# A nanobody on a helix-turn-helix transcriptional regulator

The surface that this nanobody covers is a patch of helices and loops on a helix-turn-helix transcriptional regulator. A short helix presents a phenylalanine and an aspartate, then runs into a loop containing glycine and serine. Arginines lie to one side, along with another loop that carries phenylalanine, glutamate and proline.

Target sequence: MQPAARHLLRAKDLADARYFEPLTVADLAAAAALSPAHFSREFKRAFGEAPHQYLLTRRLERAAALLRNTDRSVTDICFAVGLGSLGSFTTSFRRVYGASPGDYRDSFPPARRHIRIPGCVAQAYGRPQNRTFREVAAS

Starting nanobody: EVQLVESGGGLVQPGGSLTLSCAASGFGFSMYSMAWYRQAPGKKRELVAFITAGGVTDYMDSVKGRFTISRDNAKNSVYLQMNSLRAEDTAVYYCAAAQTRTGEISWGQGTLVTVSS

Nothing here comes from measurement; all structures and outcomes are predicted. Numbering runs sequentially along each chain and follows no antibody convention. Every mutation is in the binder, and each mutant is built from and compared with the incumbent, the best design so far.

## The face over the target helix

In the starting model, target Phe79 is surrounded by binder residues from all three complementarity-determining regions (CDRs): Ser33 and Ala35 in CDR1, Phe50 in CDR2, and Ala96, Ala98 and Ile105 in CDR3. The binder's framework residue Tyr37 also touches the ring and hydrogen-bonds to target Asp76.

The Ala35Tyr+Val56Phe mutant greatly reduces predicted affinity for the target. In the incumbent, Ala35 lies against target Phe79, and Val56 in CDR2 rests on target Gly84. The mutant cannot be placed reliably on the target, so its contacts are unknown. A tyrosine may crowd the space that Phe79 occupies, but its effect cannot be separated from that of the new phenylalanine.

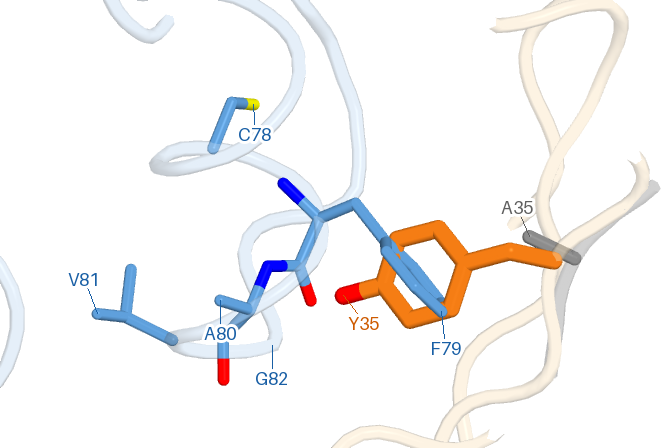
Ala35Tyr, laid onto the earlier pose near target Cys78 to Gly82, with the old side chain gray, the new one orange and target residues blue. The close-ups each come from a single predicted structure, whose polar contacts are dashed; a bond that most other predictions lack is treated as absent in the text.

For Ser33Asn+Gly103Val, the computed verdict is stabilizing for binding. Ser33 simply touches target Phe79, whereas Asn33 keeps that contact and hydrogen-bonds to the backbone of target Phe79 and Ala80. In CDR3, Val103 retains glycine's backbone hydrogen bond to target Arg72 and adds packing against target Arg62, Leu66, Ala80 and Val81. The pose shifts, bringing binder Thr52 against target Gly82, while binder Thr100 loses touch with target Val81.

An amide suits exposed backbone and a valine suits a largely nonpolar patch, so either mutation could account for the gain. Both are carried forward in the new incumbent.

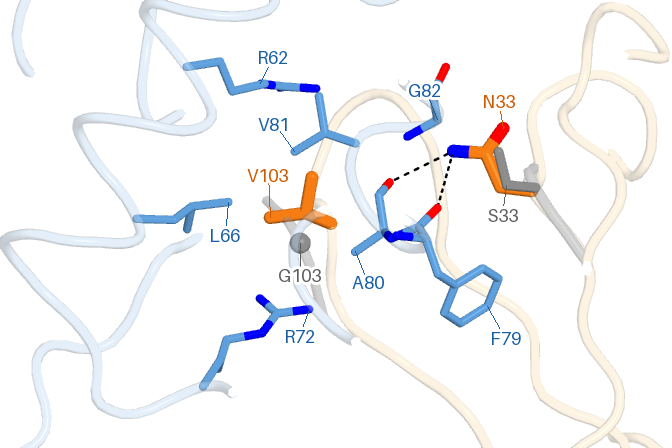
Ser33Asn+Gly103Val, with the old binder laid onto the new pose, near target Arg62, Leu66, Arg72, Phe79, Ala80 and Val81.

## Contacts from CDR2 and CDR3

Against this incumbent, the predicted outcome for Ala53Glu+Val56Ile is a loss. Glu53 touches target Pro22 just as alanine does, but Ile56 fails to hold valine's contact with target Gly84. Binder Asn33 also loses its hydrogen bond to target Ala80, which suggests that larger side chains in CDR2 disturb the seating of CDR1.

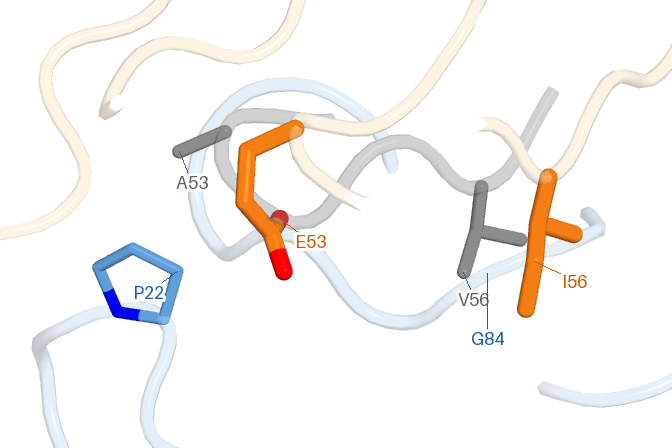
Ala53Glu+Val56Ile beside target Pro22 and Gly84.

The Ile105Leu substitution sharply lowers modelled affinity. Ile105 sits against target Phe79, and with leucine no dependable binding arrangement emerges. These side chains have the same size and similar hydrophobicity, but isoleucine branches at the beta carbon and leucine one carbon farther out. The likely lesson is that shape matters here, either for meeting the ring or for supporting CDR3.

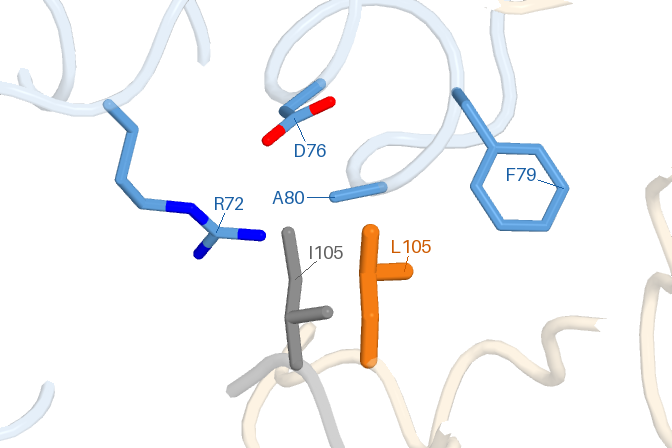
Ile105Leu among target Arg72, Asp76, Phe79 and Ala80.

Asp58Val+Arg101Tyr is predicted to be strongly destabilizing for binding. In CDR2, Asp58 touches target Ser85 and hydrogen-bonds to the backbone of target Leu86. In CDR3, Arg101 lies against target Phe20 while its backbone bonds to target Arg62. The mutant's position on the target is uncertain. Valine cannot make aspartate's hydrogen bond, and tyrosine may fit poorly where flexible arginine does, so either could be responsible.

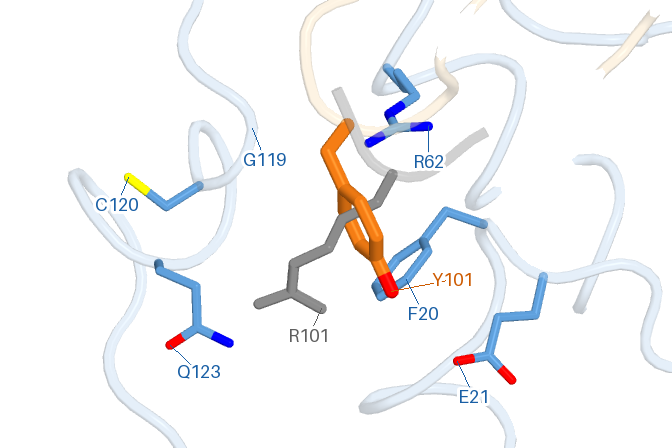
Arg101Tyr, laid onto the earlier pose, near target Phe20, Glu21, Arg62, Gly119, Cys120 and Gln123.

The computed outcome for Ala97Leu+Thr100Ala, both in CDR3, is a large loss. Ala97 only grazes target Phe79, while Thr100 hydrogen-bonds to the backbone of target Phe20 and, through its own backbone, to target Arg62. The mutant yields no trustworthy complex to inspect. Added bulk at the base of the loop and removal of the threonine hydroxyl are both possible causes.

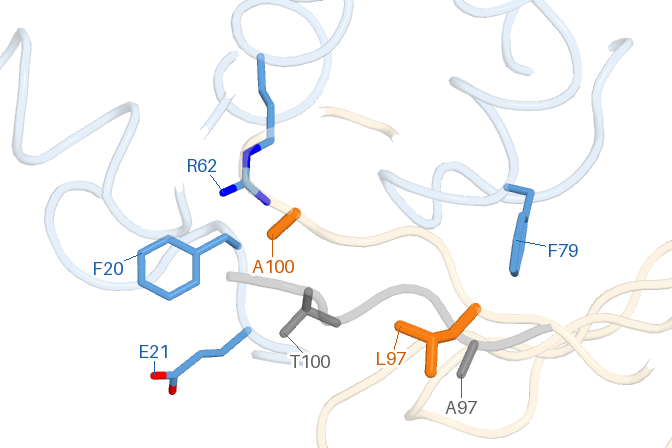
Ala97Leu+Thr100Ala, laid onto the earlier pose, with target Phe20, Glu21, Arg62 and Phe79.

## From target Phe79 to Leu86

The Asn33Arg substitution greatly reduces expected affinity. Asn33 reaches the backbone of target Phe79 and Ala80 with a short, neutral amide, and arginine leaves the binder without a well-defined placement. Since both serine and asparagine are accommodated here, a long, charged side chain is probably more than this close approach allows.

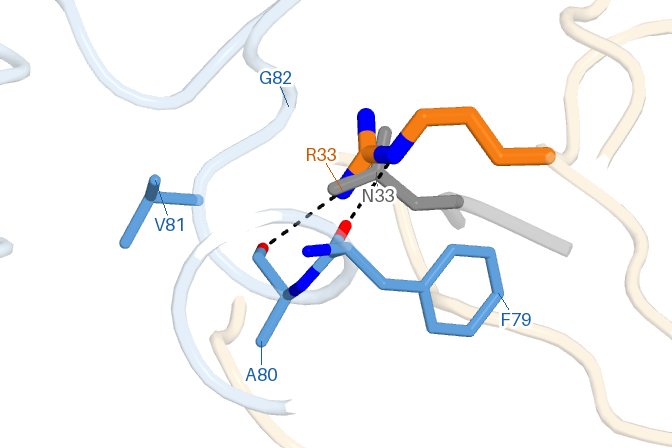
Asn33Arg beside target Phe79, Ala80, Val81 and Gly82.

For Thr52Ser+Ala96Leu, the modelled verdict is heavily destabilizing. Thr52 in CDR2 contacts target Gly82 and Ala96 contacts target Phe79, but the mutant's contacts cannot be assigned. Serine removes only a methyl group, whereas leucine adds considerable bulk beside the ring. Crowding is therefore a plausible explanation, although neither mutation is tested alone.

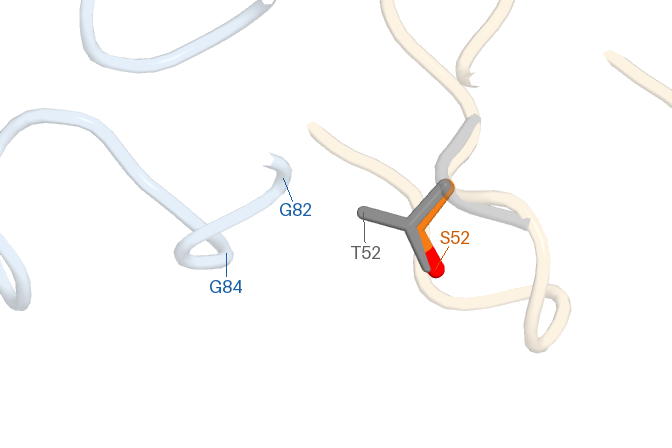
Thr52Ser, laid onto the earlier pose, near target Gly82 and Gly84.

Relative to the incumbent, Asp58Lys is a large predicted loss. Lysine touches target Leu86 but gives up aspartate's hydrogen bond to that backbone and its contact with target Ser85, and the pose shifts. Target Leu86 sits at the start of a helix, where exposed backbone NH groups generally welcome a negatively charged acceptor. Lysine is a positively charged donor, so it is probably mismatched in both respects.

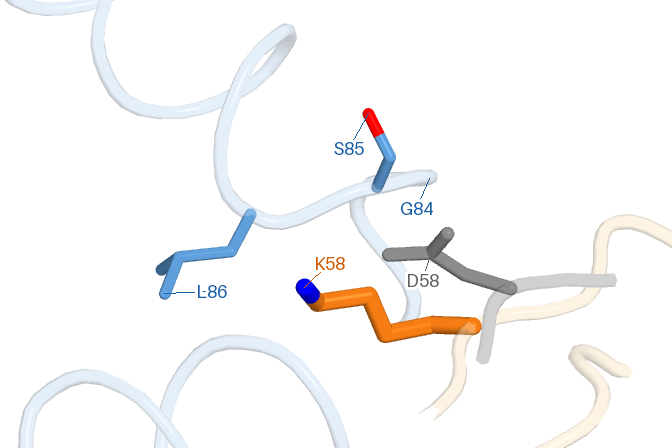
Asp58Lys beside target Gly84, Ser85 and Leu86.

## The CDR3 and CDR1 loops

The Gln99Asp+Thr100Gly mutant enhances predicted affinity. Gln99 has no persistent partner on the target, and Asp99 merely brushes target Ala80. Gly100 gives up threonine's hydrogen bonds to target Phe20 and Arg62, leaving faint contact with those residues and target Ala80.

The contacts do not explain the gain. Glycine may let CDR3 turn with less strain, or aspartate may suit the nearby target arginines. Either way, the threonine hydroxyl appears dispensable in this setting. Both mutations join Asn33 and Val103 in the incumbent.

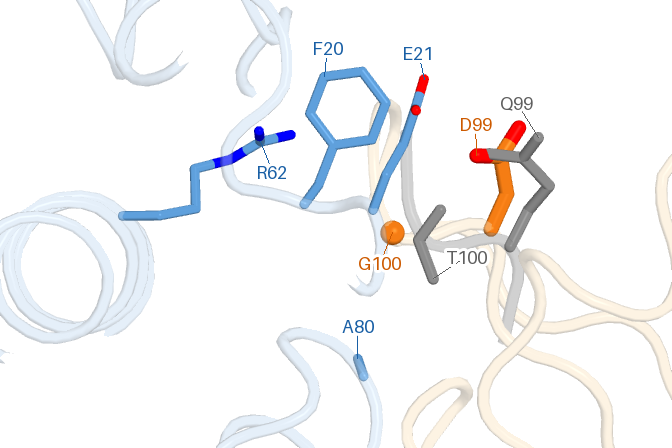
Gln99Asp+Thr100Gly near target Phe20, Glu21, Arg62 and Ala80.

Met31Arg+Glu104Arg is computed to destabilize binding. Met31 in CDR1 lies against target Glu21 and Pro22, and Glu104 in CDR3 forms a salt bridge with target Arg116. Neither new arginine finds a lasting contact, even though target Glu21 offers an opposite charge. The loss could reflect the missing methionine packing, the charge reversal beside target Arg116, or both.

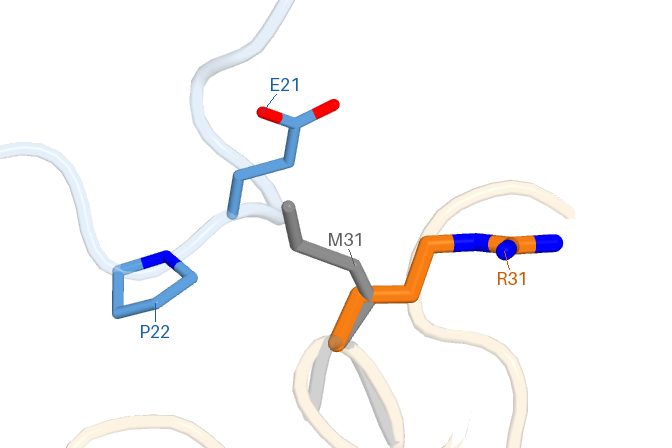
Met31Arg beside target Glu21 and Pro22.

The predicted outcome for Gly28Thr is about a wash. Neither glycine nor threonine at this CDR1 position engages the target consistently, which fits a site outside the interface. The incumbent keeps Gly28.

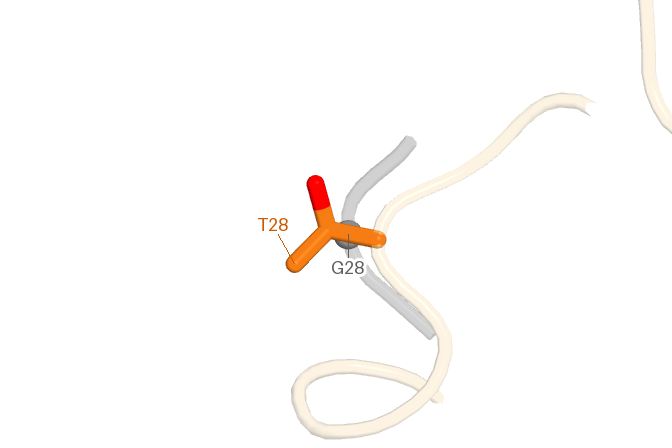
Gly28Thr, with no target residue close enough to be drawn.

## The CDR2 flank and the span of CDR3

The Val56Asn substitution enhances modelled affinity. Asparagine rests on target Gly84 just as valine does, so the contacts offer no explanation. A polar amide may be better suited to a partly exposed site beside target backbone. That reading fits the losses with phenylalanine and isoleucine here, although each came with another mutation. Asn56 is carried forward.

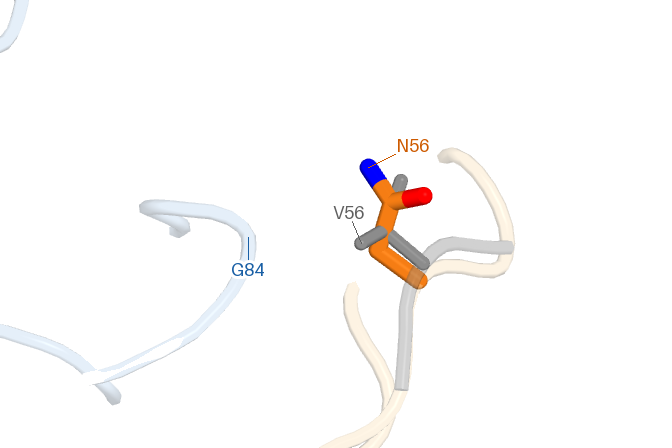
Val56Asn beside target Gly84.

For Arg101Gly, the predicted verdict is severely destabilizing. Arg101 contacts target Phe20 and makes a backbone hydrogen bond to target Arg62, whereas the mutant settles into no credible complex. Glycine could in principle make the same backbone bond, so the cause is more likely the missing side chain, or too much flexibility next to binder Gly100.

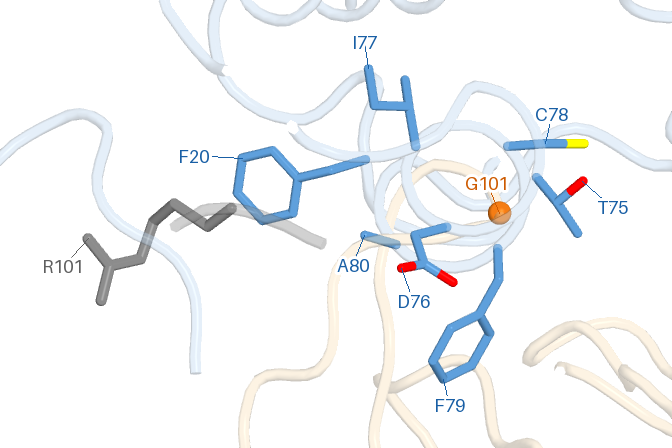
Arg101Gly, laid onto the earlier pose, with target Phe20 and Thr75 to Ala80.

Compared with the incumbent, Asp58Asn is a computed loss. Asparagine preserves both the contact with target Ser85 and the hydrogen bond to the backbone of target Leu86, so the contacts alone do not account for it. With shape nearly unchanged, charge is the likely difference. This fits the series at this position, in which the neutral amide costs something and positive lysine costs a great deal.

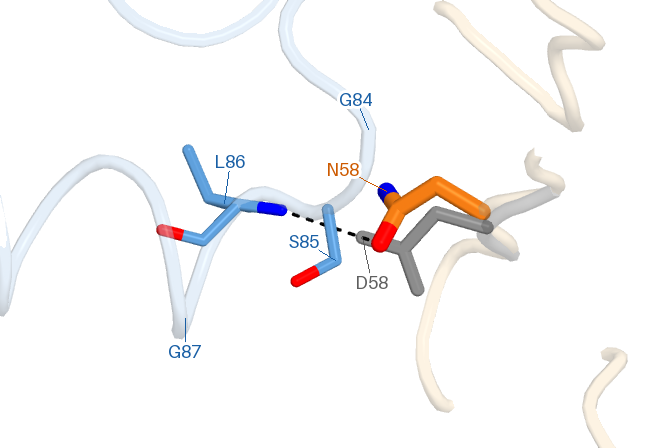
Asp58Asn near target Gly84, Ser85, Leu86 and Gly87.

The Ala97Lys substitution greatly reduces predicted affinity. Lysine, like alanine, only skims target Phe79, and the differences appear elsewhere. Binder Leu47 gains contact with that ring, but binder Met31 loses target Glu21, binder Asn33 loses its bond to target Ala80, and binder Thr52 loses target Gly82. A large residue at the base of CDR3 may unsettle the neighboring loops, which would also fit the result for Ala97Leu+Thr100Ala.

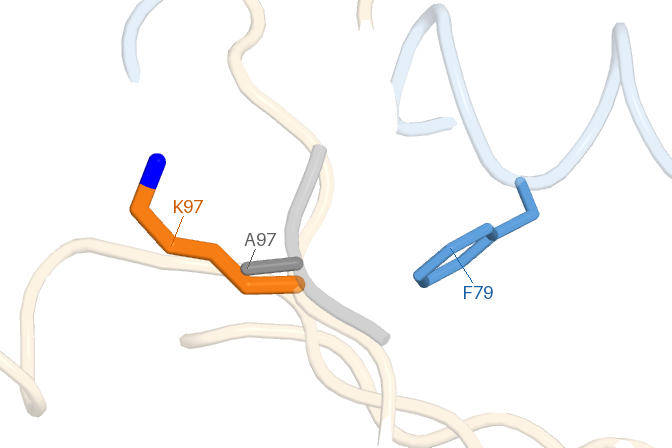
Ala97Lys beside target Phe79.

## The whole interface

The best design overall carries Ser33Asn+Val56Asn+Gln99Asp+Thr100Gly+Gly103Val. It is predicted to bind far better than the starting nanobody, and its interface is modelled with confidence.

Final nanobody: EVQLVESGGGLVQPGGSLTLSCAASGFGFSMYNMAWYRQAPGKKRELVAFITAGGNTDYMDSVKGRFTISRDNAKNSVYLQMNSLRAEDTAVYYCAAADGRTVEISWGQGTLVTVSS

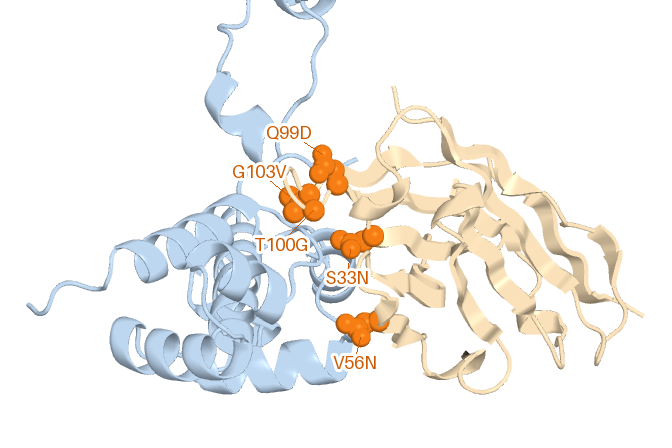
The whole final complex, with the target pale blue, the binder pale orange and side chains that differ from the start as orange spheres.

The predictions favor a binder that fits closely around target Phe79. Small alanines at binder positions 35, 96 and 98 appear to leave room for the ring, while binder Tyr37, Phe50 and beta-branched Ile105 enclose it. Next to this center, they favor the combination of a short amide at binder position 33, facing target backbone, and a compact hydrophobic residue at 103, facing target Leu66 and Val81.

Toward the edges, the favored binder has asparagine at 56, negatively charged aspartate at 58 for the backbone of target Leu86, and arginine at 101 against target Phe20. Binder Asp99 and Gly100 are favored as a pair, despite little direct contact.

The predictions argue against long, positive side chains at binder positions 33, 58 and 97, leucine at 105 and glycine at 101. On the weaker evidence of paired mutations, they also discourage bulk at 35 and 96, larger hydrophobic residues at 56, and arginines in place of binder Met31 and Glu104.